Substitutions in a nanobody against the FZ domain of human Frizzled-9

This site on the FZ domain of human Frizzled-9 posed a problem of mixed chemistry. Two helical stretches and an adjoining loop placed aromatic rings and a proline among glutamine, asparagine and glutamate side chains. A binder had to cover the nonpolar surface while leaving the polar groups with hydrogen-bond partners or access to water. All structures and binding effects described here were computed, and none was measured.

Target sequence: RGAAPCQAVEIPMCRGIGYNLTRMPNLLGHTSQGEAAAELAEFAPLVQYGCHSHLRFFLCSLYAPMCTDQVSTPIPACRPMCEQARLRCAPIMEQFNFGWPDSLDCARLPTRNDPHALCMEA

Starting nanobody: QWQLVESGGGLVQAGGSLRLSCTASGFTIDEYPNGWYRQTAGNEREWVAFILLDGGTLYADSVKGRFTISRDNAKNTVYLQMNSLKPEDTAVYYCAASRGNRILGSWGQGTPVTVSS

In silico complex, binder last:
Amino acid sequence: RGAAPCQAVEIPMCRGIGYNLTRMPNLLGHTSQGEAAAELAEFAPLVQYGCHSHLRFFLCSLYAPMCTDQVSTPIPACRPMCEQARLRCAPIMEQFNFGWPDSLDCARLPTRNDPHALCMEA
Amino acid sequence: QWQLVESGGGLVQAGGSLRLSCTASGFTIDEYPNGWYRQTAGNEREWVAFILLDGGTLYADSVKGRFTISRDNAKNTVYLQMNSLKPEDTAVYYCAASRGNRILGSWGQGTPVTVSS
């Protein structure tokens, strides 16, 4: 019932992205930053490839979502950010033999105009 | 069943070189993107190098110009040539392949590399 406390972002890929506090569980179901970091590491080659300038921020917004004492739930990326990441990166992900994951279905994220859900834009 | 077995790790002085090998069984290495990761105690795995489906190579910024990934399809083996080694390269090195939206490796084994100053 109570909100989980915010914790410092410890995932190396996600340091310096514009916020420094996160909380678990994330929207993907990871219960610790260690669990999230292990899965997120699989995207490092894609991030280095540079298919989309905000891909790192987008991934971090899901794997280590922003936490603030003003909102009791994790704050994810907005749907347009996910759609841009998918548009730019999905074709090159095929070269990694790696389709756009079902867990990153953009339809699951709020739109910027959703009166009941906060989300981040780049 | 897919298996990847790393070898070639050891102790080497800074400035030295080492070549790691990763032999695949249960699948043909050149049919999947594959590469190398490394991990130090208490930290997340860090991506090092990858070969894409089209044969292109990618490297993490920390190893560009010092490490070279290659493969020998006849031996079903991928290599990581590590030159100009630094103490910061000390880690357990793992190879992995991309399959079914997953990066699959033997995350509990690997081949340890120690670079002494």

Residues are numbered sequentially along each chain, without an antibody numbering scheme. All substitutions were in the binder, and each trial was compared with the parent, meaning the best design up to that point.

In trial 1, Tyr32Thr made the modelled interaction stronger. The CDR1 tyrosine had only grazed target Asn97, and threonine made no lasting contact, so the contacts did not explain the gain. Thr32 was carried forward.

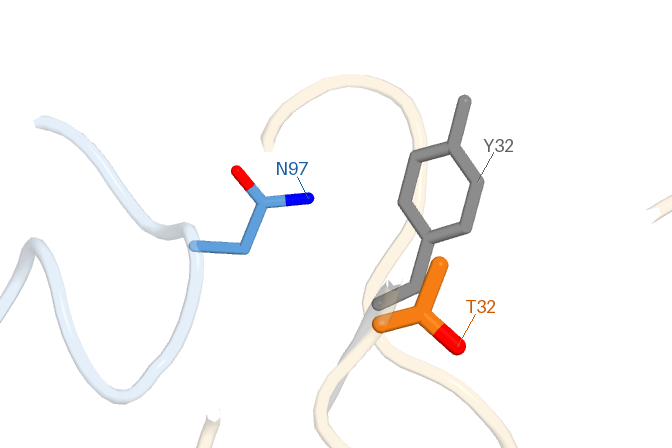
Tyr32Thr is shown near target Asn97, with the old side chain gray, the new one orange and target residues blue. Each close-up shows one of several predicted models, with close polar atoms joined by dashes; the text counts only contacts that most of the models share.

Trial 2, Asp54Asn/Leu58Ile/Ser98Ala/Ile103Leu, underperformed in silico. In CDR3, Ser98 had hydrogen-bonded to the backbone of target Phe96 and Asn97, which alanine, lacking a hydroxyl, merely brushed. In CDR2, Asn54 preserved the contacts with target Gln95, but Ile58 lost target Tyr49. These losses may have outweighed the new packing of Leu103 against target Pro45 and Phe96. The parent was kept.

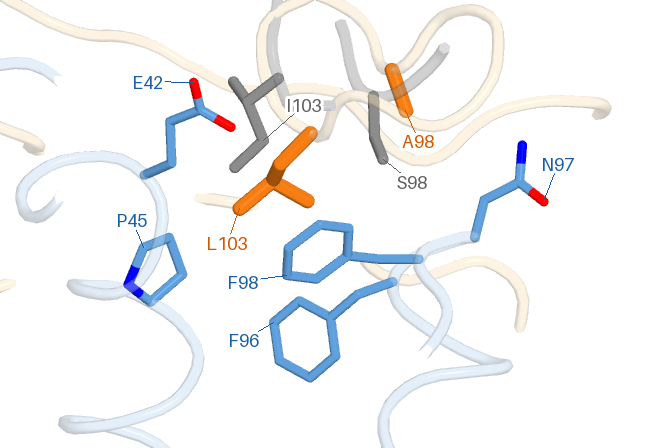
Ile103Leu and Ser98Ala are shown with target Glu42, Pro45, Phe96, Asn97 and Phe98.

Pro33Asn/Asp54His/Tyr59Leu/Ile103Tyr, in trial 3, was predicted to diminish binding sharply and was dropped. In the parent, Pro33 of CDR1 rested against target Phe96 and Asn97, and Ile103 against target Glu42. Replacing a rigid, nonpolar ring with an amide could have spoiled that fit, but the variant could not be placed reliably, leaving the cause open.

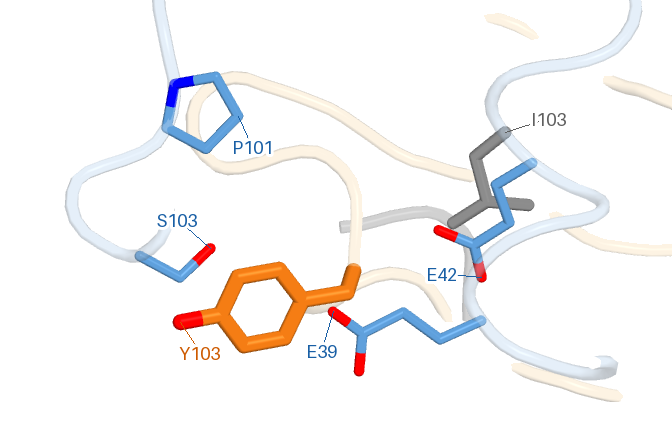
Ile103Tyr is shown with target Glu39, Glu42, Pro101 and Ser103, with the old binder overlaid on the new pose.

In trial 4, Leu52Ile/Leu58Val/Ile103Leu left the modelled interaction about the same. Ile52 in CDR2 added target Tyr49, Val58 traded target Pro45 and Phe96 for Gln48, and Leu103 reached target Phe96 and Phe98. Binder Ser98 lost a hydrogen bond to target Phe96 and gained one to Asn97. These aliphatic exchanges apparently just redistributed contacts, and the parent stayed.

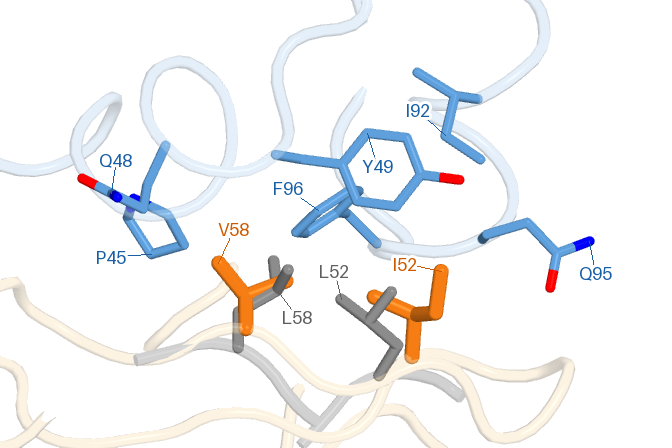
Leu58Val and Leu52Ile are shown with target Pro45, Gln48, Tyr49, Gln95 and Phe96.

Trial 5, Pro33Phe/Leu58Ile/Ile103Lys, made the modelled interaction much weaker and was discarded. No dependable pose emerged. Phenylalanine may have been too bulky where proline had met target Phe96, and any attraction between the new lysine and target Glu42 did not rescue the combination.

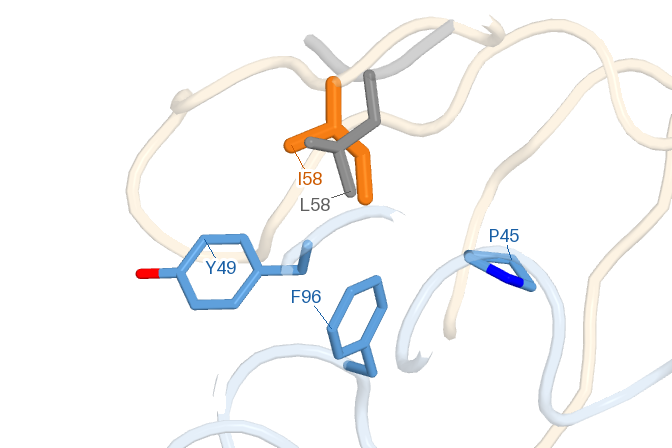
Leu58Ile is shown with target Pro45, Tyr49 and Phe96.

With Pro33Gln/Asn101Glu/Arg102Lys/Ile103Lys, trial 6 underperformed heavily in silico and was also dropped. The parent's Asn101 had hydrogen-bonded to the backbone of target Gly99, and its Arg102 had formed a salt bridge with target Glu42. The new pose was too uncertain to show what replaced them. As in trials 3 and 5, binder positions 33 and 103 changed together, so their effects could not be separated.

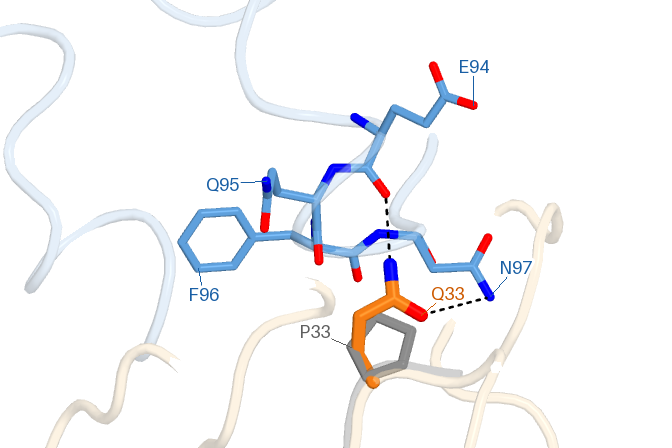
Pro33Gln is shown with target Glu94, Gln95, Phe96 and Asn97.

In trial 7, Leu52Ile/Asn101Gly/Ile103Leu was predicted to boost binding. Ile52 still lay against target Gln95 and Phe96, and Leu103 against target Glu42. Gly101 gave up the hydrogen bond to target Gly99 and only skimmed Phe98. Glycine allows backbone angles that other residues resist and may have eased the CDR3 loop, though the contacts themselves offered no explanation. All three substitutions entered the new parent.

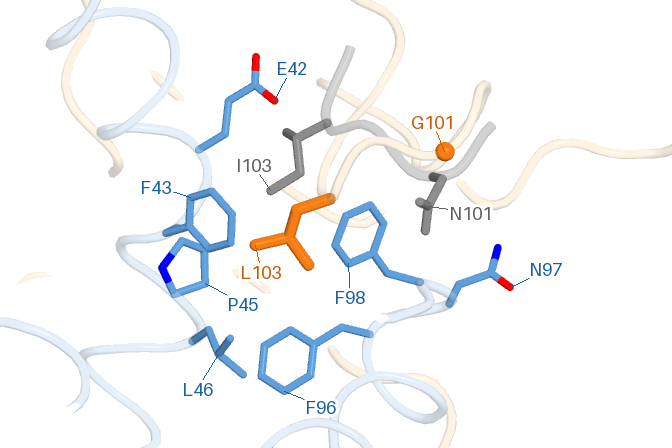
Asn101Gly and Ile103Leu are shown with target Glu42, Pro45, Phe96, Asn97 and Phe98.

Trial 8, Thr32Tyr/Asp54Asn/Gly56Asp, roughly matched the parent in silico and was not adopted. Asn54 kept the hydrogen bond to target Gln95, as suited a bond made by the binder's backbone. Asp56 in CDR2 barely reached target Tyr49, and Tyr32 had no steady partner. Nearby, binder Ile52 gained target Tyr49 while binder Phe50 lost target Pro45, perhaps an even exchange.

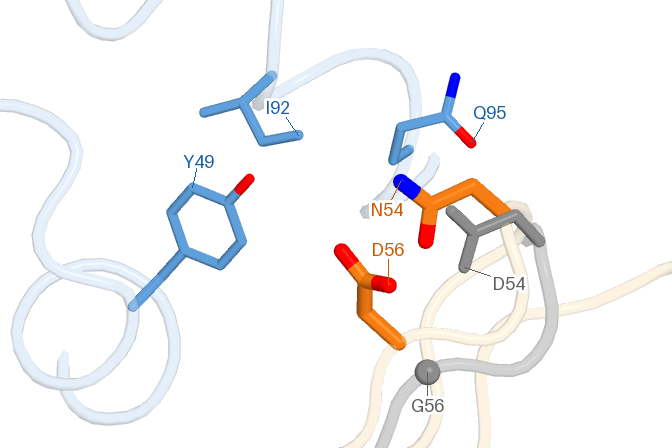
Asp54Asn and Gly56Asp are shown with target Tyr49, Ile92 and Gln95.

Thr32Tyr/Ile52Leu/Gly101Asn, in trial 9, weakened the modelled interaction. Yet Asn101 hydrogen-bonded to the backbone of target Asn97 and Gly99, and Leu52 added packing against target Tyr49. The richer contacts did not account for the decline, although it was consistent with reversing substitutions from trials 1 and 7. The parent was retained.

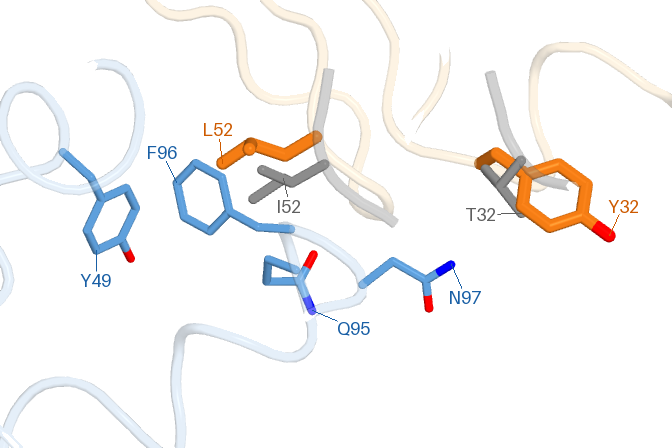
Ile52Leu and Thr32Tyr are shown with target Tyr49, Gln95, Phe96 and Asn97.

Trial 10, Asn34Met/Leu58Ile/Arg99Pro/Leu103Arg, probably underperformed in silico and was set aside. The pose shifted, and although Pro99 in CDR3 now met target Phe96, that residue lost its packing with binder Phe50 and its hydrogen bond from binder Ser98. Arg103 left target Glu42 despite their opposite charges. Disruption around target Phe96 was a plausible cost.

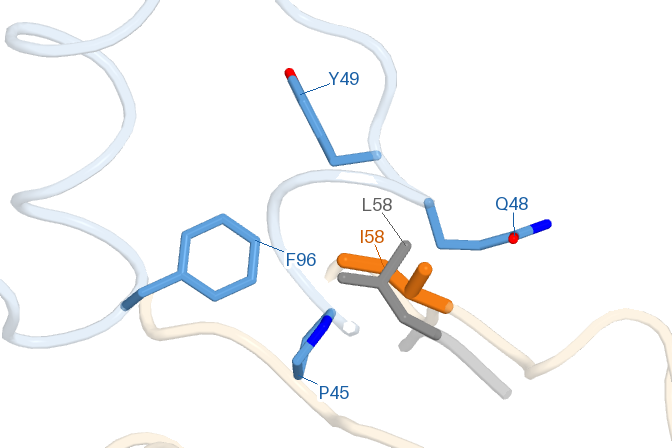
Leu58Ile is shown with target Pro45, Gln48, Tyr49 and Phe96.

In trial 11, Ile52Leu alone left predicted binding essentially unchanged. Both isomers covered target Gln95 and Phe96, and new contacts from binder Tyr37 and Leu104 to target Glu42 brought no clear benefit. Ile52 stayed, but the result suggested that the other substitutions had mattered more in trials 7 and 9.

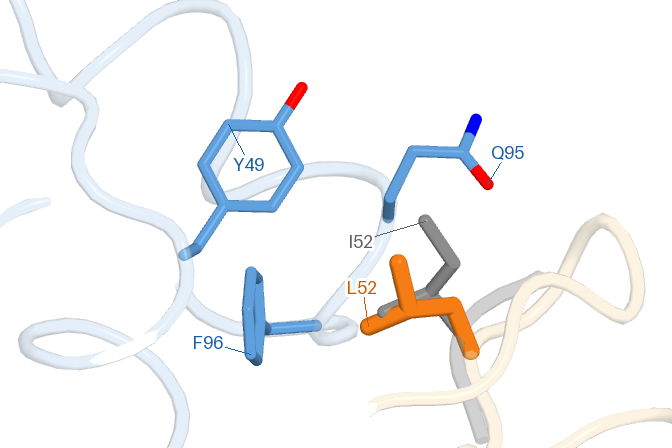
Ile52Leu is shown with target Tyr49, Gln95 and Phe96.

Asn34Trp, in trial 12, made no appreciable difference to the modelled interaction. Neither side chain at this CDR1 position engaged the target steadily, so the large indole apparently added no useful surface. Asn34 was kept.

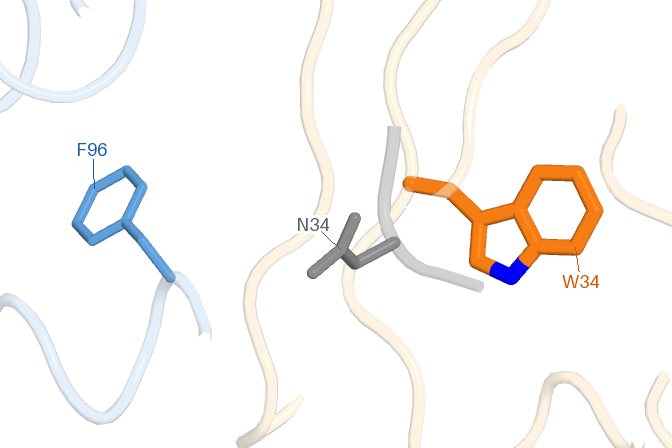
Asn34Trp is shown with target Phe96.

Trial 13, Glu31Asp/Ile52Leu/Asp54Asn/Leu58Ile, was predicted to diminish binding, and the parent stayed. Asp31 grazed target Asn97, Leu52 added target Tyr49, and Asn54 and Ile58 kept their predecessors' partners. Binder Glu44 lost target Ala37, but that had also happened in neutral trials. The contacts left the decline unexplained, although Ile58 had again appeared in an unfavorable combination.

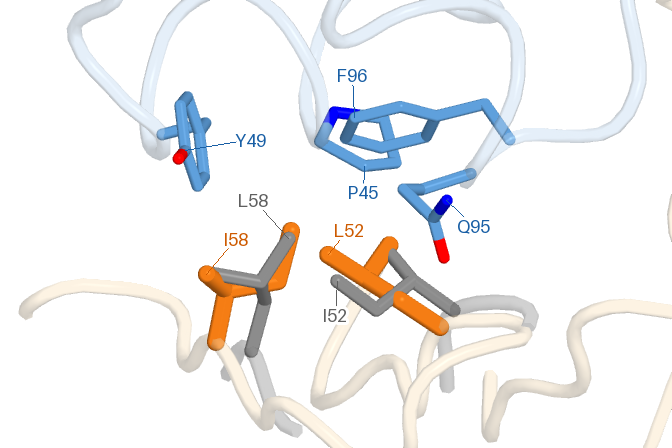
Leu58Ile and Ile52Leu are shown with target Pro45, Tyr49, Gln95 and Phe96.

In trial 14, Thr32Tyr/Asp54Asn/Gly56Asp/Leu58Val outperformed the parent in silico and replaced it. Val58 lay against target Gln48 and Tyr49, giving up Pro45 and Phe96, while Asp56 now packed against target Tyr49 and hydrogen-bonded to it. A carboxylate is a good acceptor for a phenolic hydroxyl. Only Leu58Val distinguished this design from that of trial 8, so valine made the difference in this background. It had brought no net gain alongside Gly56 in trial 4, suggesting that the shorter side chain helped by letting Asp56 engage the tyrosine.

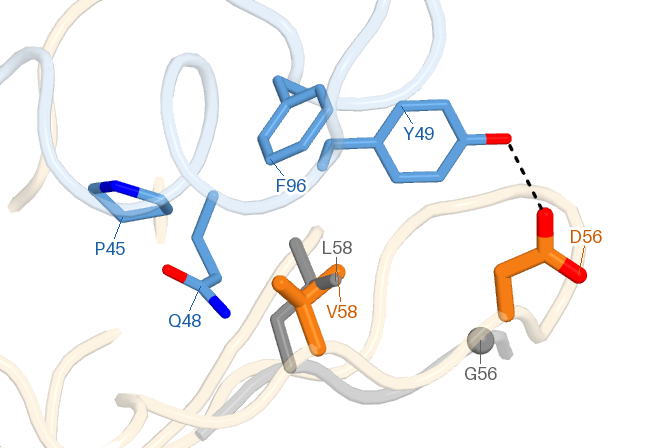
Leu58Val and Gly56Asp are shown with target Pro45, Gln48, Tyr49 and Phe96.

The trial 14 design was the best overall and far outperformed the starting nanobody in silico, with moderate confidence in its predicted interface. It carried Leu52Ile/Asp54Asn/Gly56Asp/Leu58Val/Asn101Gly/Ile103Leu, position 32 having returned to tyrosine.

Final nanobody: QWQLVESGGGLVQAGGSLRLSCTASGFTIDEYPNGWYRQTAGNEREWVAFIILNGDTVYADSVKGRFTISRDNAKNTVYLQMNSLKPEDTAVYYCAASRGGRLLGSWGQGTPVTVSS

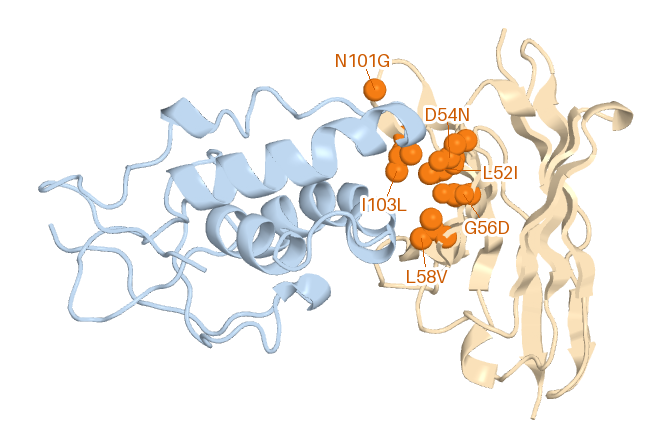
The final complex is shown with the target pale blue, the binder pale orange and side chains that differ from the start as orange spheres.

The predictions favored a nonpolar cover for target Phe96, built from binder Pro33, Phe50 and either isoleucine or leucine at 52, with framework Trp47 against target Ala44, Pro45 and Gln48. Hydrogen bonds surrounded this patch, from the binder backbone at 53 and 54 to target Gln95, from binder Gly101 to target Asn97, and from binder Tyr59 and Asp61 to target Gln48. The preferred binder paired aspartate at 56 with valine at 58 beside target Tyr49, and had glycine at 101 together with leucine at 103. The predictions disfavored combinations that replaced Pro33, put tyrosine or a positive charge at 103, or placed isoleucine at 58, although none of these was tested alone. Extra contacts were by themselves a poor guide to stronger predicted binding.